Tuning a nanobody against a DUF2802 protein

The target is a DUF2802 domain-containing protein from Mycobacteriaceae. Its site is an almost entirely helical surface that mixes hydrophobic and charged side chains. All the complexes here are computer models, and every outcome is a prediction drawn from them, with nothing measured.

Target sequence: MDRKTRTDNADAERELANMADGVILTRALAGVAEVQVWKLETLSAAGDDIDDHERVEASAELTMSLCTYSKQVKQMVDSGQSLADIAHLTGLEVDELRLAVSYAP

Starting nanobody: QVQLVESGGGMVQPGGSLRLSCAASGFTLIGSALSWVRRAPGKGPEWVSTISGFGFATNYADSVKGRFTISRDNAKNTLYLQMNSLKPEDTALYYCAARNVFTGEGHWGQGTQVTVSS

The predicted pose of the binder on its target:
Amino acid sequence: MDRKTRTDNADAERELANMADGVILTRALAGVAEVQVWKLETLSAAGDDIDDHERVEASAELTMSLCTYSKQVKQMVDSGQSLADIAHLTGLEVDELRLAVSYAP
Amino acid sequence: QVQLVESGGGMVQPGGSLRLSCAASGFTLIGSALSWVRRAPGKGPEWVSTISGFGFATNYADSVKGRFTISRDNAKNTLYLQMNSLKPEDTALYYCAARNVFTGEGHWGQGTQVTVSS
């Protein structure tokens, strides 16, 4: 077995693990942002005096995190991973990952 | 047709417990943020709790934190609210809501009444 081939395989496995970690992180950020957006929108609808800057920041964070999460899932698919492979690597549900891929440009 | 249907409301004494369910039909809850919102008599809507469409992130209004637990079962297409240590001020019409941030699709239920009194 070629040393360069073993080194390339270890690099590829490390890159794949890094991609999966990125998916997990950005998904978690989107989740936190999502619950914050819902809270602020509900308070605003009830007539509470909510700072527009806070609402805009929460919405922007959700948009950015969701886009990054979806793109990272798409990148794993484009690298040759099936949705089942990604689900095993991340612990996520295949049906959610399918939605994320459909969302990504 | 597409709908959310709440159930499990009723009358209970202070200190009691209730479990609300919200079943979705005609669409999947996967990828949706799910919320409970309540409306007490003569008051506007009050956000109670949200569970993320992305994993287990949750948040609660201060007035219910430690007493209420939101959960979801995607396989059963159902949202839950476990309400413990109920107080008279928890009396309200409880609505569930779903929003899928990938598609923008949103739905509301018609509500289930919770009444806490002696």

Residues are numbered sequentially along each chain, not by an antibody scheme. At the start, the binder's three loops (CDR1, CDR2 and CDR3) and part of its framework meet the target stretch from R27 to T42, with further contacts around target L66 and L99. Each trial alters the working design, meaning the best so far, and is compared with it.

1. What happens with I30F in CDR1 and G106I in CDR3? Binder I30 rests against target D95 and E96, while G106 has no steady partner. Prediction: the pair is predicted to be harmful, so the starting design stays. The variant has no reliable docked position. An aromatic ring may fit poorly beside two acidic residues, or CDR3 may need its flexible glycine, but the two effects cannot be separated.

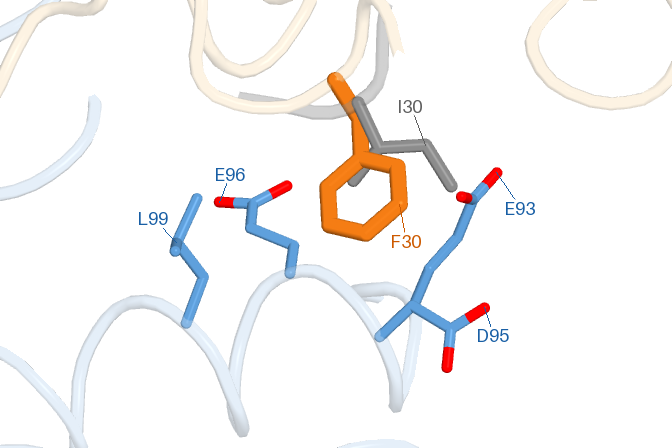
I30F near target E93, D95, E96 and L99, with the old side chain gray, the new one orange and target residues blue. Throughout, dashed lines are the polar contacts of just the one model drawn; the text counts only contacts that most of the models share.

2. How do S35G, F56N and G104R, one in each loop, fare together? Binder S35 sits against target W38, and the other two make no lasting contact. Prediction: they are predicted to be helpful, and all three enter the working design. Binder R104 forms a salt bridge with target E41 and a hydrogen bond with S59. G35 only grazes target W38, as N56 does target R27. Binder A33 gains a backbone hydrogen bond to W38, framework V37 meets the same ring, and framework R39 bonds to the backbone of target A46, though a few other contacts go. Removing the serine may let the tryptophan settle deeper, but this trial alone cannot assign credit.

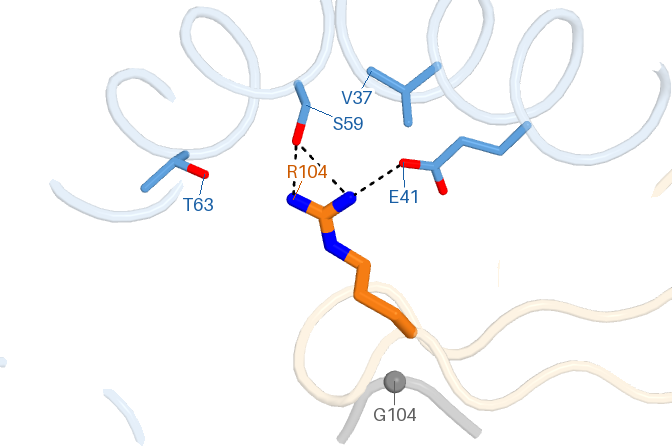
G104R with target V37, E41, S59 and T63, the old binder laid onto the new pose.

3. What does T50V do in CDR2? Binder T50 lies against target V35 and W38, and valine swaps its hydroxyl for a methyl group. Prediction: the change is predicted to be harmful and is dropped. V50 keeps both partners and binder N56 gains packing with target R27, but framework W47 loses contact with W38. The hydroxyl may help organize this region, although the contacts give no clear explanation.

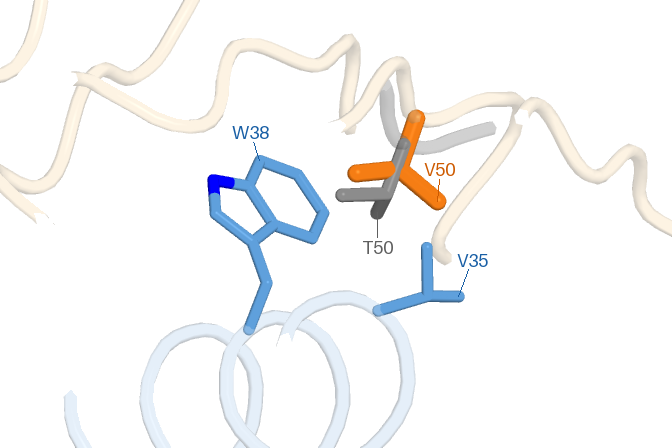
T50V beside target V35 and W38.

4. What about G55M in CDR2, where the glycine just brushes target R27 and E96? Prediction: methionine is predicted to be harmful, so glycine remains. M55 packs against target R27 and G31, and those added contacts do not explain the result. Perhaps the loop needs a backbone shape that glycine adopts more easily.

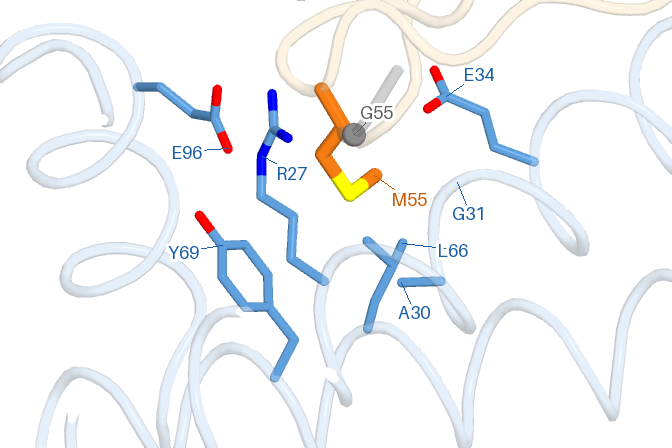
G55M among target residues including R27, G31, E34 and E96.

5. How does the binder respond to G35P in CDR1 with A97V in CDR3? Both positions face target W38, the glycine lightly and the alanine in close contact. Prediction: this combination is predicted to be very harmful and is set aside. No convincing complex emerges. Both changes add bulk near the tryptophan, and proline also removes a backbone hydrogen bond donor, so crowding or distortion is plausible.

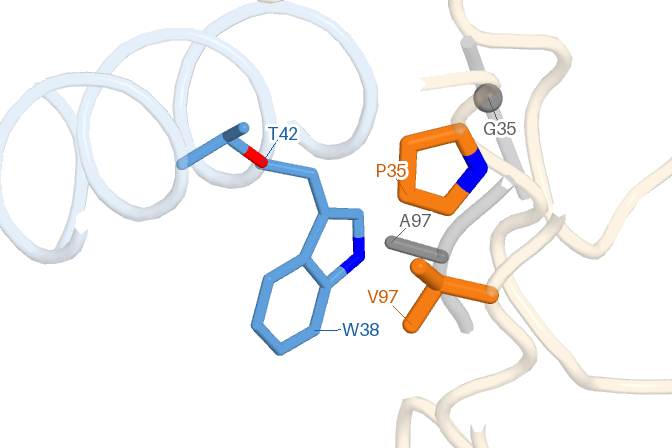
A97V and G35P with target W38 and T42.

6. What follows from S32Y in CDR1 and G55N in CDR2? Binder S32 skims target E34, and G55 skims target R27 and E96. Prediction: together they are predicted to be harmful, and neither is kept. Neither new side chain holds a steady contact, although binder F54 picks up target A30. This fits a preference for glycine at position 55, but the tyrosine could also be responsible.

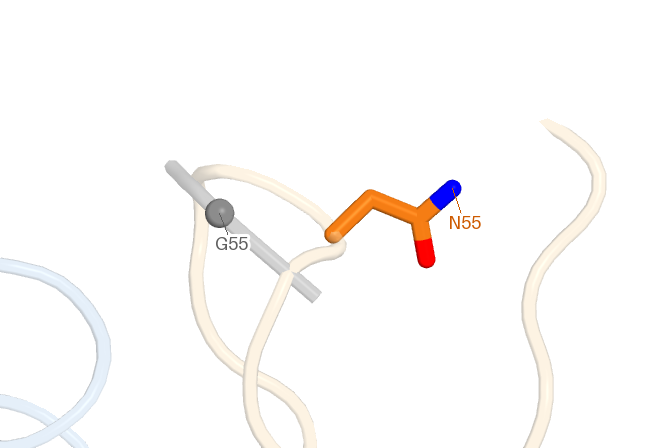
G55N, with the old binder laid onto the new pose and no target residue near enough to draw.

7. What is the effect of G31D in CDR1 with R99M in CDR3? Binder G31 lightly touches target L99, and binder R99 makes a salt bridge with target E41. Prediction: the pair is predicted to be helpful and carries forward. D31 still only grazes L99, while M99 lies across target V37, W38 and E41. Binder A97 gains a backbone hydrogen bond to W38. Binder R104 gives up its own bridge to E41 but gains target L62 and T63, and two packing contacts elsewhere disappear. Flexible, nonpolar methionine probably suits the surface beside W38, though its contribution is not isolated.

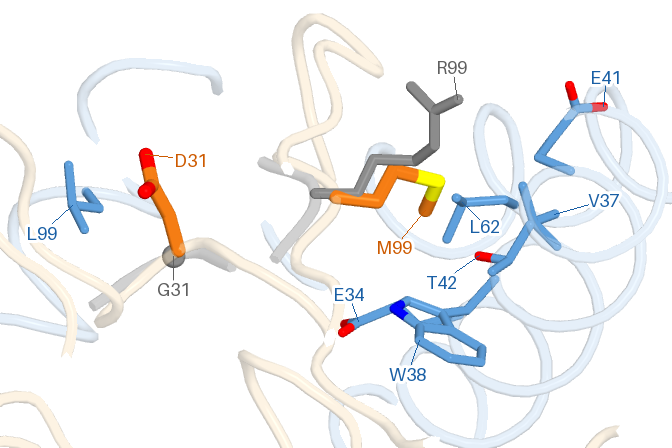
R99M and G31D with target residues including V37, W38, E41 and L99.

8. What does G53R do in CDR2, where the glycine's backbone already hydrogen bonds to target E34? Prediction: arginine is predicted to be helpful and joins the working design. R53 preserves the backbone bond, packs against E34 and forms a salt bridge with it. Nearby, binder D31 now hydrogen bonds to target Y103 and binder A33 regains contact with E34, while R104 adds a bond to the backbone of target S59. The likely benefit is a positive charge placed beside an acid that the loop already holds.

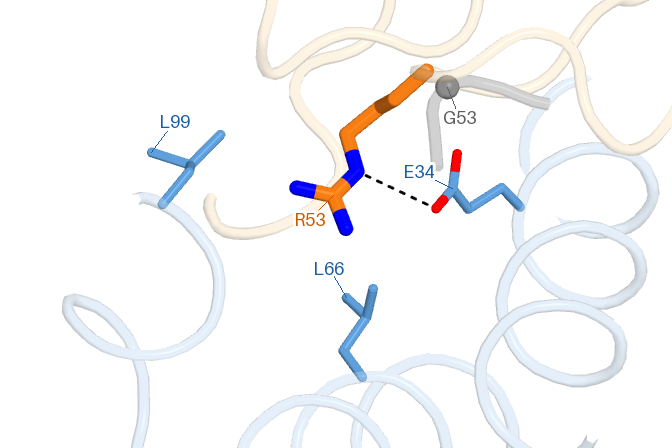
G53R with target E34, L66 and L99.

9. What if G35S restores the original serine? Binder G35 has only a glancing contact with target W38. Prediction: the reversal is predicted to be very harmful, and glycine stays. S35 packs against W38 and hydrogen bonds to it, but framework V37 and W47 both lose that ring, with V37 moving to target T42. Framework R39 also loses its bond to target A46. One local gain seems to cost the wider fit, suggesting that glycine mattered in trial 2.

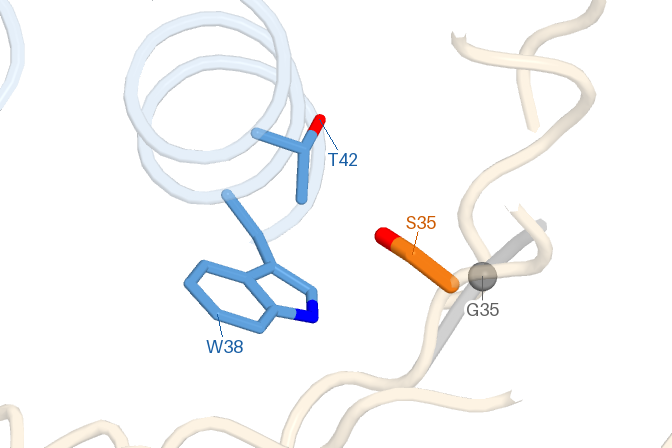
G35S beside target W38 and T42.

10. How does G35A compare, adding just a methyl group where the binder's glycine grazes target W38? Prediction: alanine, too, is predicted to be very harmful and is discarded. A35 contacts W38, and the framework loses the same contacts as with serine. Since polar and nonpolar side chains act alike here, size is the probable cause: the tryptophan appears to need the space that glycine leaves.

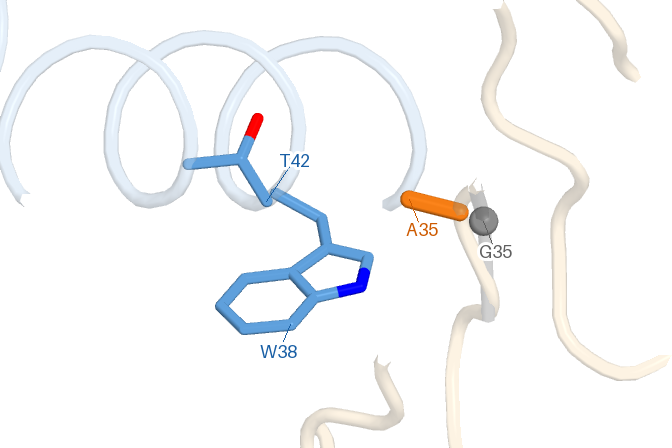
G35A beside target W38 and T42.

11. What happens when G35S comes with S52F in CDR2? Binder G35 brushes target W38, and S52 lies against target G31 and E34. Prediction: the pair is predicted to be very harmful, leaving the working design as it is. The binder cannot be placed with confidence. Phenylalanine may be too large so close to the helix, but G35S is damaging alone, so this says little about S52F.

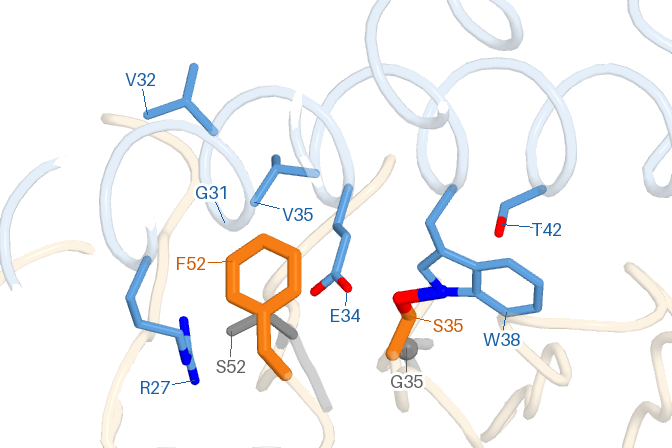
S52F and G35S with target residues including G31, E34, W38 and T42.

12. What about the neighboring CDR1 changes A33R and L34W? Binder A33 packs against target E34 and W38 and makes a backbone hydrogen bond to W38, which binder L34 hardly reaches. Prediction: these changes are predicted to be very harmful and are not adopted. The modeled binding position is uncertain. Arginine might complement E34 in charge yet lack room, and tryptophan could disturb the nanobody's own packing.

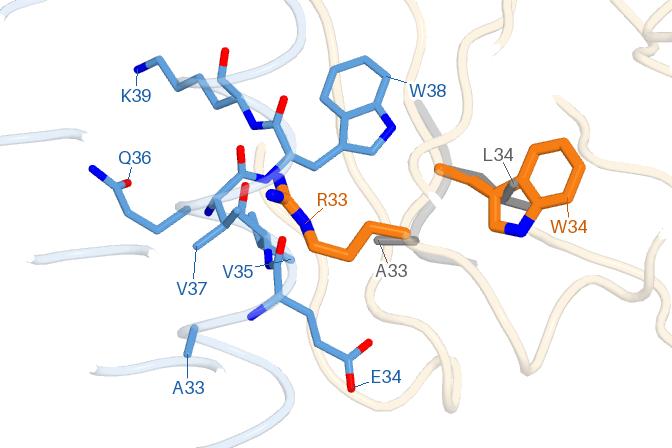
A33R and L34W with target residues including E34 and W38, the variant laid onto the earlier design's pose.

13. What does F102L do in CDR3, where the phenylalanine touches target L66 and Y103? Prediction: leucine is predicted to be harmless, but with no clear gain the working design keeps F102. L102 holds on to Y103 and loses L66. A smaller hydrophobic side chain appears sufficient here, perhaps because binder V101 also covers L66.

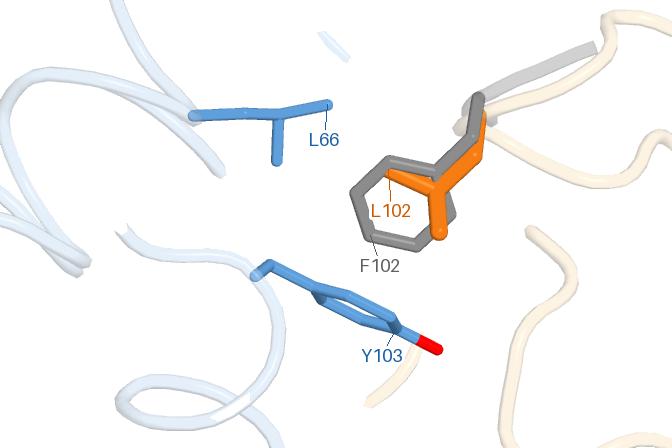
F102L with target L66 and Y103.

14. How do T50K and S52V fare in CDR2? Binder T50 meets target V35 and W38, while S52 meets target G31 and E34. Prediction: they are predicted to be very harmful, and both are dropped. There is no dependable pose to inspect. Burying lysine's charge against hydrophobic residues would be costly, and branched valine may crowd the helix, but neither is tested alone.

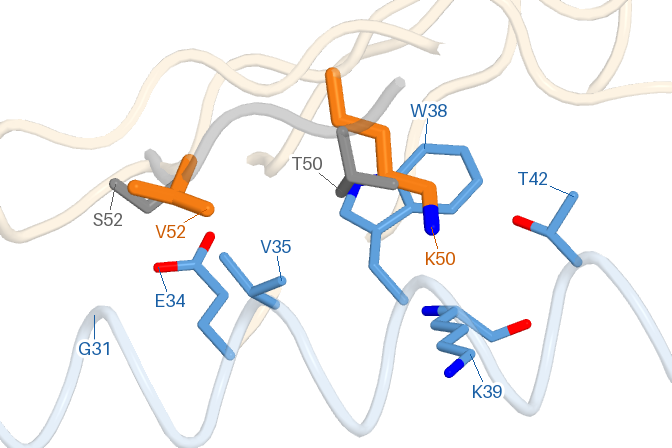
S52V and T50K with target residues including G31, E34, V35 and W38.

15. What comes of putting two aromatics in CDR2, N56Y and A57W? Binder N56 now packs against target R27 and hydrogen bonds to its backbone, and A57 rests on target G31 and V32. Prediction: the pair is predicted to be harmful and is left out. Y56 touches target R27 and E96 but lacks the hydrogen bond. W57 adds target A28, and framework P45 reaches target D48. The extra packing may not repay the lost bond or the cost of fitting two large rings.

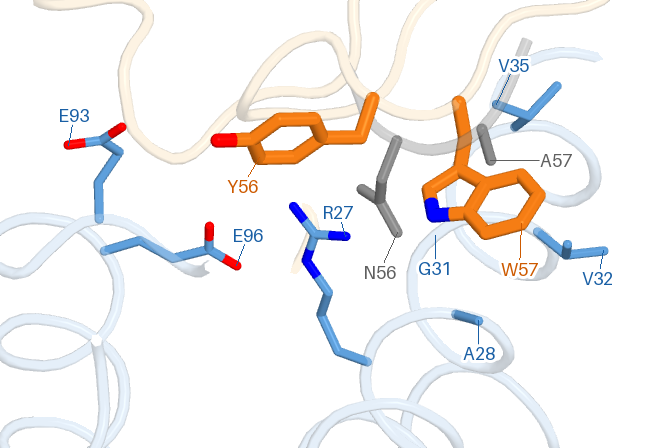
A57W and N56Y with target residues including R27, A28, G31, V32 and E96.

16. What if three side chains shrink, through S52A, R53S and R104G? Binder S52 touches target G31 and E34, R53 forms a salt bridge with E34, and R104 engages target S59, L62 and T63. Prediction: the set is predicted to be very harmful and is rejected. A52 keeps only G31, S53 hydrogen bonds to E34 without a salt bridge, and G104 has no steady partner. The hydrogen bonds from binder D31 and N56 also vanish. Losing the arginines' reach and charge is a likely cause, though each change's share is unknown.

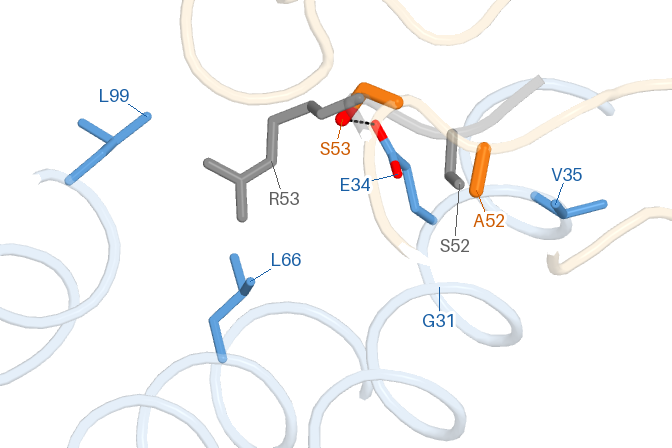
S52A and R53S with target residues including G31, E34 and V35.

17. What results from combining G35S, S52A and N56F? Binder G35 skims target W38, S52 contacts target G31 and E34, and N56 bonds to the backbone of target R27. Prediction: this trio is predicted to be very harmful, so the working design stands. S35 now hydrogen bonds to target T42, A52 keeps only E34, and F56 scarcely reaches R27. Framework W108 gains target A45, but binder D31 loses its bond to target Y103, and framework V37 and W47 again lose W38. That echoes G35S alone, which may account for much of the result.

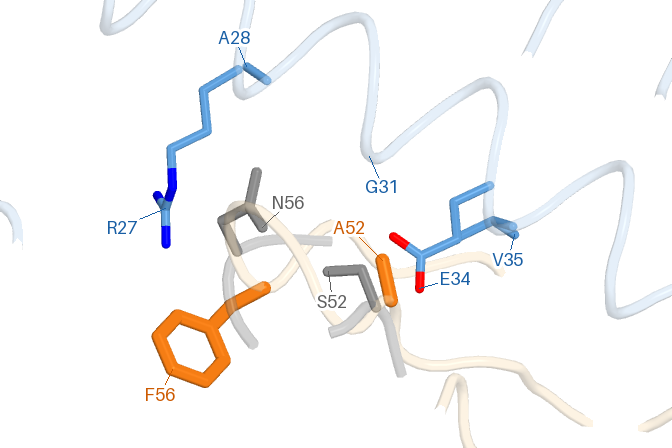
S52A and N56F with target residues including R27, G31 and E34.

The best design overall is the one from trial 8, carrying G31D, S35G, G53R, F56N, R99M and G104R. It is predicted to be a far better binder than the starting nanobody, and its interface is modeled with confidence.

Final sequence: QVQLVESGGGMVQPGGSLRLSCAASGFTLIDSALGWVRRAPGKGPEWVSTISRFGNATNYADSVKGRFTISRDNAKNTLYLQMNSLKPEDTALYYCAAMNVFTREGHWGQGTQVTVSS

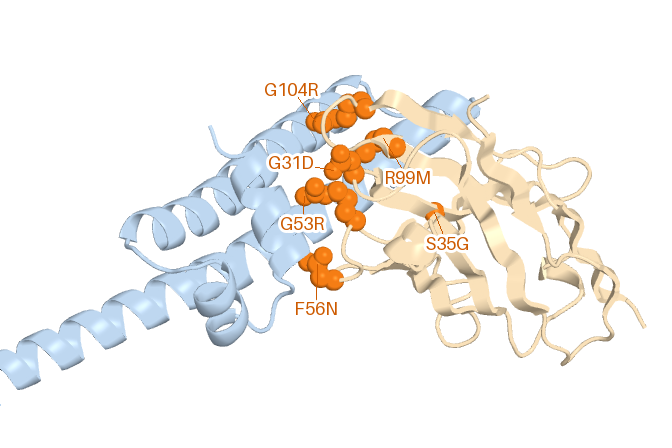
The whole final complex, with the target pale blue, the binder pale orange and the side chains that differ from the start as orange spheres.

So what does this target want? Above all, the predictions favor room for target W38. Binder A33, V37, W47, T50, A97 and M99 surround that ring, and the backbones of A33 and A97 hydrogen bond to the residue. Glycine is strongly favored at binder position 35, where even alanine or serine separates W38 from the framework. Threonine is preferred to valine at 50, and methionine appears to suit 99, although it arrives together with D31.

Around this core, the predictions favor well-placed polar groups. The clearest case is binder R53 pairing with target E34. With support only from combined changes, they also favor binder R104 toward target S59 and T63, N56 toward the backbone of target R27, and D31 toward target Y103. Binder position 102 accepts either phenylalanine or leucine against Y103, while position 55 does best as glycine.

The predictions argue against any side chain at binder position 35 and, less directly, against added bulk at 33, 34, 52, 56, 57 and 97, a charge at 50, or losing both R53 and R104. Extra contact alone is a poor guide: several variants touch more of the target at the changed position and are still predicted to bind less well.